# Shaping a nanobody against Ribonuclease Z

Our target was Ribonuclease Z from Enterobacteriaceae, possibly a single domain of the protein. The site combined strands, loops and part of a helix, offering exposed backbone, hydrophobic side chains and charged groups.

Target sequence: MPRGADILVHEAVHVPSVAKLADSIGNGKTLAEAIASHHTTIEDVGKIAREAHVKKLVLSHLVPATVTDDVWQQEAMKNYQGPVIVGHDNMTINVP

Starting nanobody: QVQLVESGGGVVQTGDSLMLSCTVSGHTSSIQALGWFRQTPRKQREFVAAIIGDGDLTIYGNSVKGRFTVSRDNAKNMVYLRMNSLKPEDTAVYFCAVTSSRNYSPDRPSDYNYWGQGTQVTVSS

Folding the sequences together gives this model.
Amino acid sequence: MPRGADILVHEAVHVPSVAKLADSIGNGKTLAEAIASHHTTIEDVGKIAREAHVKKLVLSHLVPATVTDDVWQQEAMKNYQGPVIVGHDNMTINVP
Amino acid sequence: QVQLVESGGGVVQTGDSLMLSCTVSGHTSSIQALGWFRQTPRKQREFVAAIIGDGDLTIYGNSVKGRFTVSRDNAKNMVYLRMNSLKPEDTAVYFCAVTSSRNYSPDRPSDYNYWGQGTQVTVSS
Repeated sequence: MPRGADILVHEAVHVPSVAKLADSIGNGKTLAEAIASHHTTIEDVGKIAREAHVKKLVLSHLVPATVTDDVWQQEAMKNYQGPVIVGHDNMTINVP
Repeated sequence: QVQLVESGGGVVQTGDSLMLSCTVSGHTSSIQALGWFRQTPRKQREFVAAIIGDGDLTIYGNSVKGRFTVSRDNAKNMVYLRMNSLKPEDTAVYFCAVTSSRNYSPDRPSDYNYWGQGTQVTVSS
């Protein structure tokens, strides 16, 4: 029997976009390092979801805000083959 | 093709409860989620609530959390929106919509493939 939860809700960071934003802001390297140290990369979130055998992956609290929902989905799908649901801060997700 | 029909709208007073129904018919086996949206004449459609899969996950917009409950009856292919503690701000046309995509944002109307025609809810003060 798979041991995974049915649903994983997880935060993520998109490292290339943080790096790009840091380049556009003078002292942005310090900010980019702080963001990366407090977040899981979208690639690793996908691996976690795959390894846990979850039936659905829900992405919430996604950094930076400049990344489109389609990019989040595409990046997660590199490592996770199940459904990917992109959440936003204006919603509340109830997991039974 | 999927058809969606909303029902249960009407005129109620502040503080009242109302239950909307969405009857889902057609090729229903491909449906991944059903969402409720609402619209006033001056605004874009606002996300209200969604129910995912067989009902394992429910999602609420912040303006309605704690007051609205989405549920489904899989045997009848019906989805319900129970609206409690209604306010004048809840006055809108309410739409149900479904997505057949495995990857989607619950609050993004463009991710939903099929839409009902809407039912009016009017909450008087």

Both chains are numbered sequentially, without an antibody numbering scheme. Nobody measured binding here: every structure and outcome was a computational prediction.

At the start, the nanobody's CDR3 paired its backbone with target V84 and V86, while CDR2 and the adjoining framework paired with target N90, T92 and N94. Each design mutated the best nanobody so far, the current lead, and was compared with it.

## 1. P106G

We began in CDR3 with P106G, which ranked far lower. Proline had rested against target I85, and with glycine no reliable pose emerged. Removing the ring probably cost both hydrophobic contact and loop rigidity.

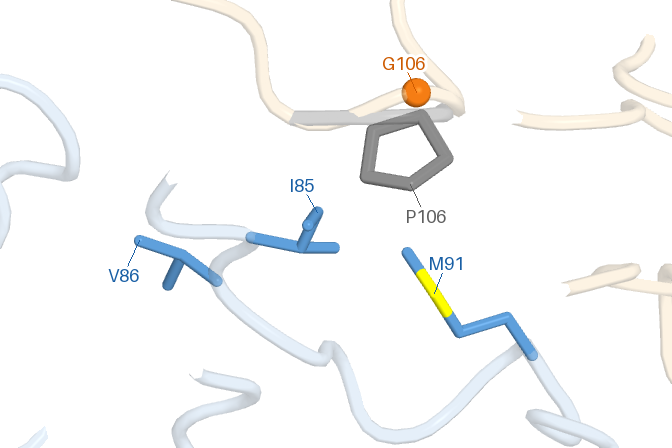
P106G beside target I85, V86 and M91, with the old side chain gray, the new one orange and target residues blue. Throughout, dashed lines are the polar contacts of just the one model drawn; the text follows the consensus of the predictions, so the two can differ.

## 2. P106T

P106T ranked lower. Threonine hydrogen-bonded to the backbone of target V86 and touched G87, but left I85. The pose shifted, and binder T58 and Y60 lost their backbone bonds to target N94 and T92. The local gains apparently did not repay those losses.

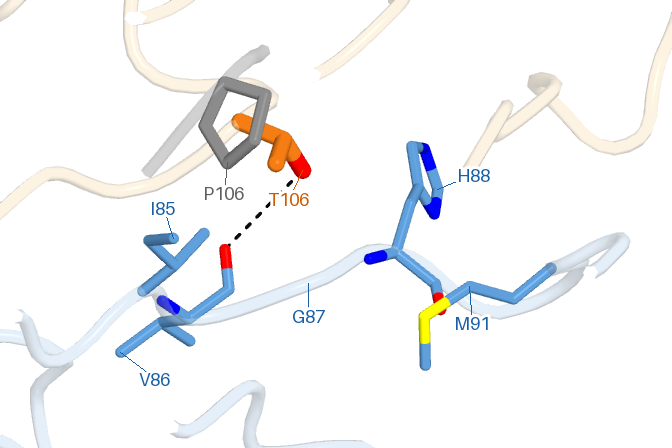
P106T with target I85, V86, G87 and M91.

## 3. R102T and D107N

Together, the CDR3 mutations R102T and D107N ranked lower. Threonine kept contact with target P83 but lost the backbone bonds to Q81 and V84. Asparagine stayed against target M91 but let go of H88. Either loss could have mattered.

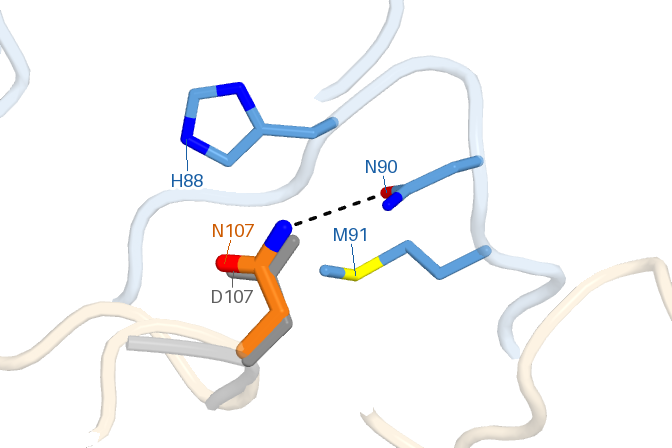
D107N near target H88, N90 and M91.

## 4. P106Y

With P106Y, the design ranked far lower and had no dependable pose. The aromatic ring was probably too large for the space proline occupied beside target I85.

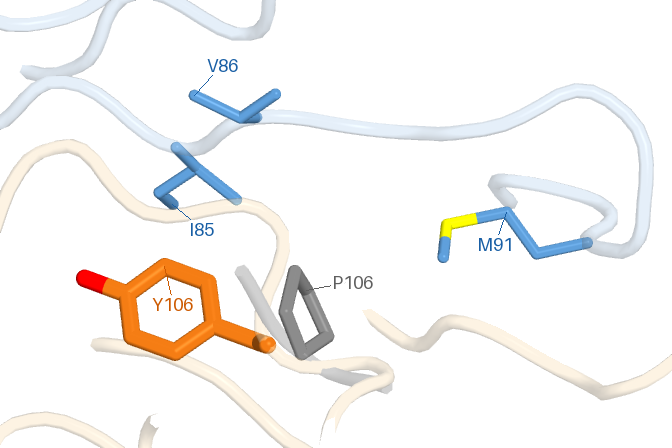
P106Y laid onto the earlier design's pose, near target I85, V86 and M91.

## 5. N103Y

N103Y, also in CDR3, left the ranking about level. Asparagine had touched target Q73 and hydrogen-bonded to the V84 backbone. Tyrosine gave up that bond and lay against Q73, M77 and V84, seemingly an even trade. The starting nanobody remained the current lead.

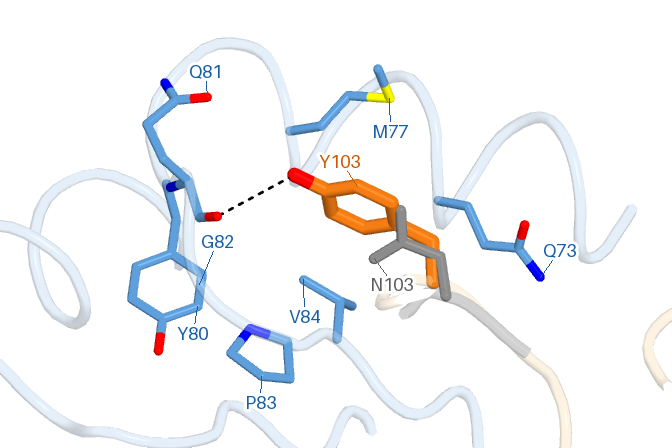
N103Y among target Q73, M77 and V84.

## 6. D56E, R102T and P106V

Combining D56E, R102T and P106V made little difference to the ranking, and none was kept. In CDR2, either acid only grazed the target around I7 and P96. Threonine again lost the bonds to target Q81 and V84. Valine exchanged target I85 for M91 and bonded to the V86 backbone, using an amide hydrogen that proline lacks. Gains and losses may have cancelled.

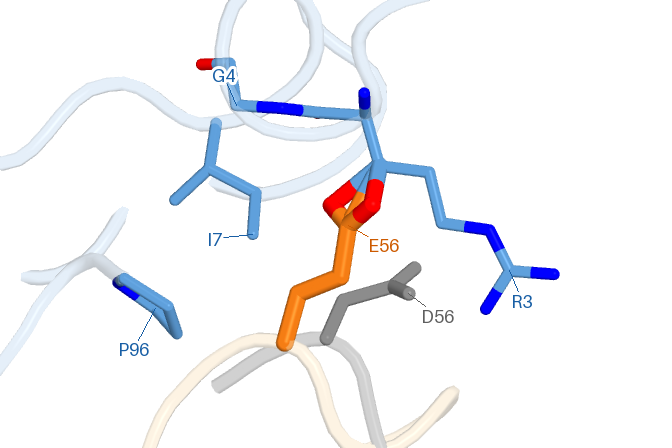
D56E near target R3, G4, I7 and P96.

## 7. I52L and R102P

The pair I52L and R102P ranked about the same and was set aside. In CDR2, leucine leaned on target I85, whereas isoleucine had touched K56. Proline lost the bond to target Q81 but preserved the P83 contact and V84 backbone pairing, suggesting that arginine itself was dispensable here.

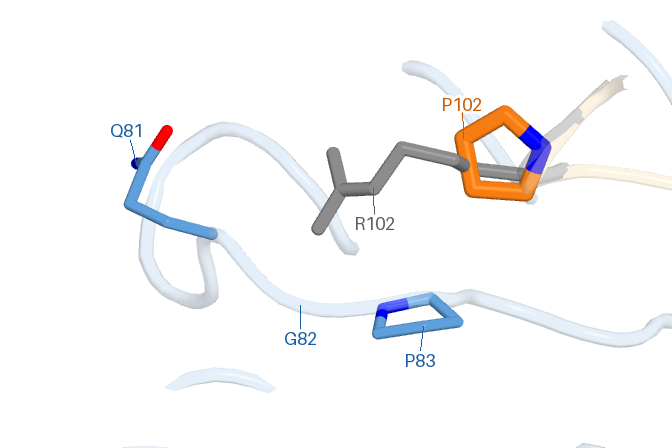
R102P alongside target Q81, G82 and P83.

## 8. A33D

A33D ranked higher and became the current lead. This CDR1 alanine had made no lasting contact, whereas aspartate formed a salt bridge with target K56. Binder I52 moved from that lysine onto I85, and binder S105 gained a bond to the target V86 backbone, although binder R108 lost its bridge to D70. Giving the lysine an opposite charge was the likely benefit.

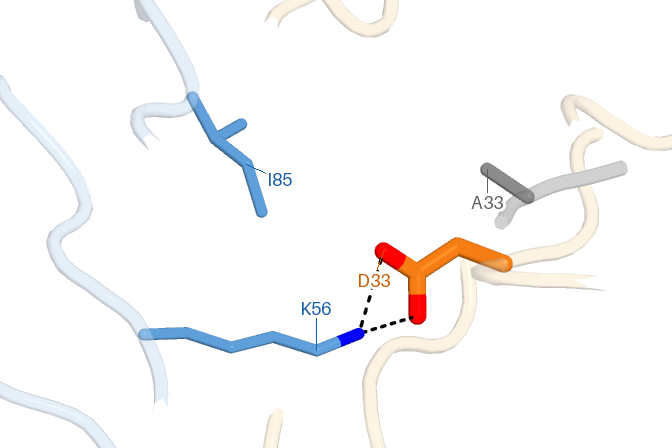
A33D with target K56 and I85.

## 9. N103V

On this background, N103V ranked lower. Like tyrosine, valine touched target Q73, M77 and V84 and gave up the V84 hydrogen bond, so that exchange alone did not explain the drop. Changes nearby may have contributed: binder S105 lost its V86 bond, R108 switched from target D69 to D70, and binder D107 sat near the like-charged D69.

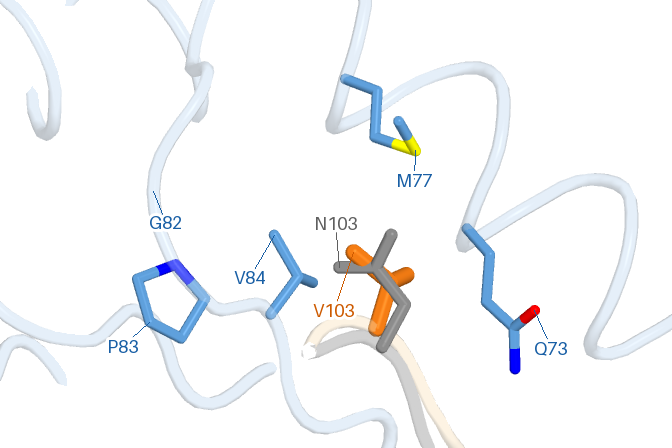
N103V facing target Q73, M77 and V84.

## 10. I52S, N103V and S110R

The design carrying I52S, N103V and S110R ranked higher, and all three entered the current lead. Serine traded hydrophobic contact with target I7 and I85 for a hydrogen bond to K56, whose salt bridge passed from binder D33 to D54. Valine again replaced asparagine's bond with packing on target Q73, M77 and V84. In CDR3, arginine reached target D70, forming a salt bridge where serine had no steady partner.

Because N103V alone had ranked lower, the gain plausibly came from its companions or from the combination.

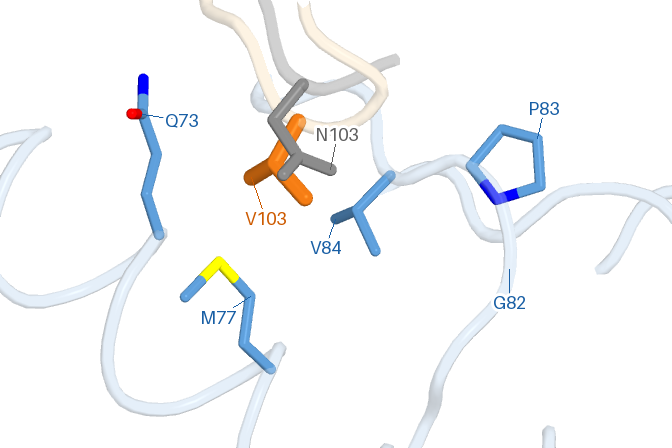
N103V in the combined design, beside target Q73, M77 and V84.

## 11. S105N and P106T

The ranking fell far lower with S105N and P106T. Asparagine retained serine's hydrogen bonds to target D69 and Q73 and added contact with V86. Threonine bonded to the V86 backbone and kept M91, but again left I85. Elsewhere, binder S52, N62 and R102 lost hydrogen bonds, hinting that the altered loop disturbed the wider fit.

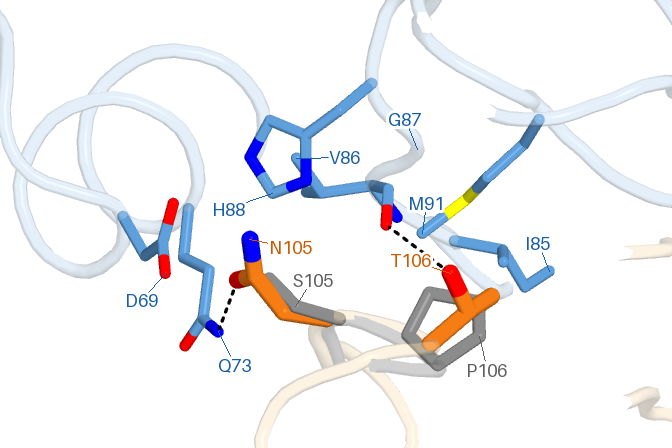
S105N and P106T with target D69, Q73, I85, V86 and M91.

## 12. L57K

L57K, in CDR2, ranked far lower, and the complex could not be placed with confidence. Leucine had nestled among target I7, V58, I85, I93 and V95. Such a hydrophobic patch would offer little compensation for stripping water from a charged lysine.

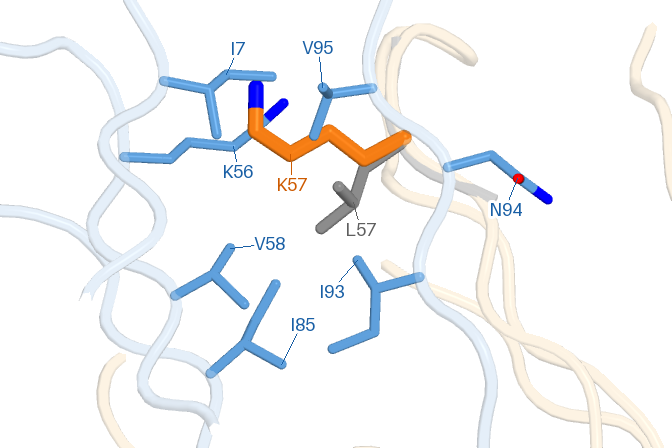
L57K laid onto the earlier design's pose, among target I7, V58, I85, I93 and V95.

## 13. G55D and P106V

G55D with P106V ranked higher, giving a new current lead. In CDR2, glycine had no stable contact, while aspartate added a salt bridge to target K56. Valine preserved proline's packing on target I85 and M91 and added the V86 backbone bond. It resembles threonine in shape but is nonpolar, which may suit these neighbors better. Neither mutation was tested alone, so the credit could not be divided.

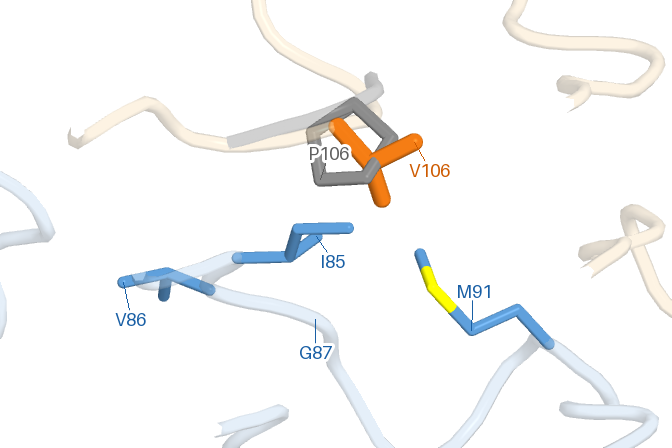
P106V against target I85, V86 and M91.

## 14. S105R

S105R ranked far lower. Arginine made a salt bridge with target D69 and touched V86, but serine's hydrogen bonds to D69 and Q73 disappeared. In the framework, binder N62 lost its hold on target M91 and T92. The position probably had too little room, however favorable the charge.

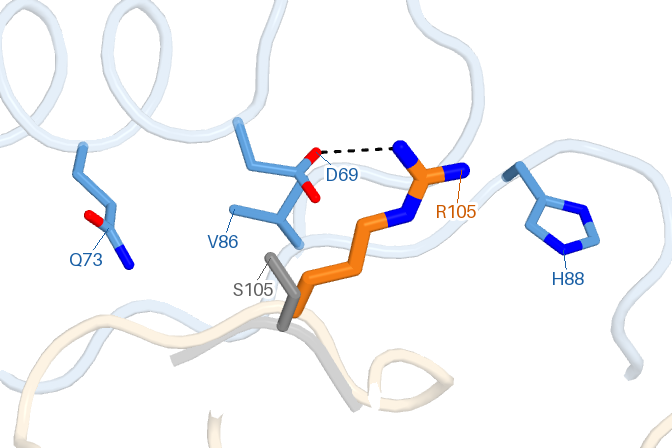
S105R near target D69, Q73, V86 and H88.

## 15. S52W, I59L and V103F

Introducing S52W, I59L and V103F sent the design far lower, without a trustworthy pose. Previously, serine had bonded to target K56, CDR2's I59 had covered M91 and I93, and valine had met Q73, M77 and V84. Crowding by tryptophan was one possibility, especially as position 103 had tolerated an aromatic ring earlier, but no single cause was isolated.

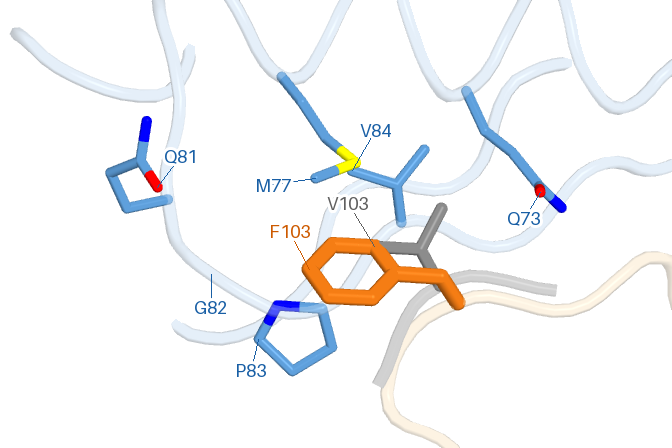
V103F near target Q73, M77 and V84.

## 16. S105V and R108D

S105V plus R108D ranked lower. Valine touched target D69, Q73 and V86 but could not reproduce serine's hydrogen bonds. Aspartate replaced a salt bridge to target D70 with a like charge near D69, and binder R110 lost its D70 bridge too. Both mutations seemed poorly matched to this acidic helix.

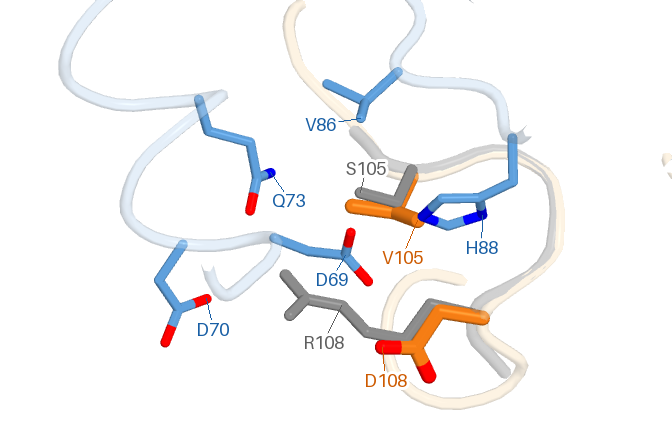
S105V and R108D beside target D69, D70 and Q73.

## What this target wanted

The best design was the thirteenth, carrying A33D, I52S, G55D, N103V, P106V and S110R. It ranked far higher than the start, with a confidently predicted interface.

Final nanobody: QVQLVESGGGVVQTGDSLMLSCTVSGHTSSIQDLGWFRQTPRKQREFVAAISGDDDLTIYGNSVKGRFTVSRDNAKNMVYLRMNSLKPEDTAVYFCAVTSSRVYSVDRPRDYNYWGQGTQVTVSS

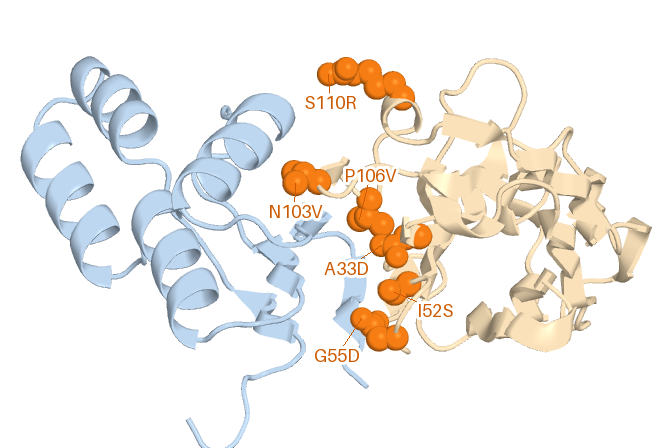
The whole final complex, with the target pale blue, the binder pale orange and side chains changed from the start as orange spheres.

The predictions favored preserving backbone pairing on both sides: binder 58, 60 and 62 with target N94, T92 and N90, and binder 102, 104 and 106 with target V84 and V86. Between them, the hydrophobic surface suited binder L57, I59 and a compact nonpolar residue at 106, proline or valine.

Around that core, they favored complementary charge. Target K56 paired with binder aspartates, first at 33 and ultimately at 54 and 55, helped by serine at 52. The acidic helix suited binder arginines at 108 and 110 and a small hydrogen-bonding serine at 105.

The choices to avoid, by these predictions, were lysine at binder 57, glycine, threonine or tyrosine at 106, bulk at 105 and probably an acid at 108. New local contacts often failed to help when established ones were lost elsewhere.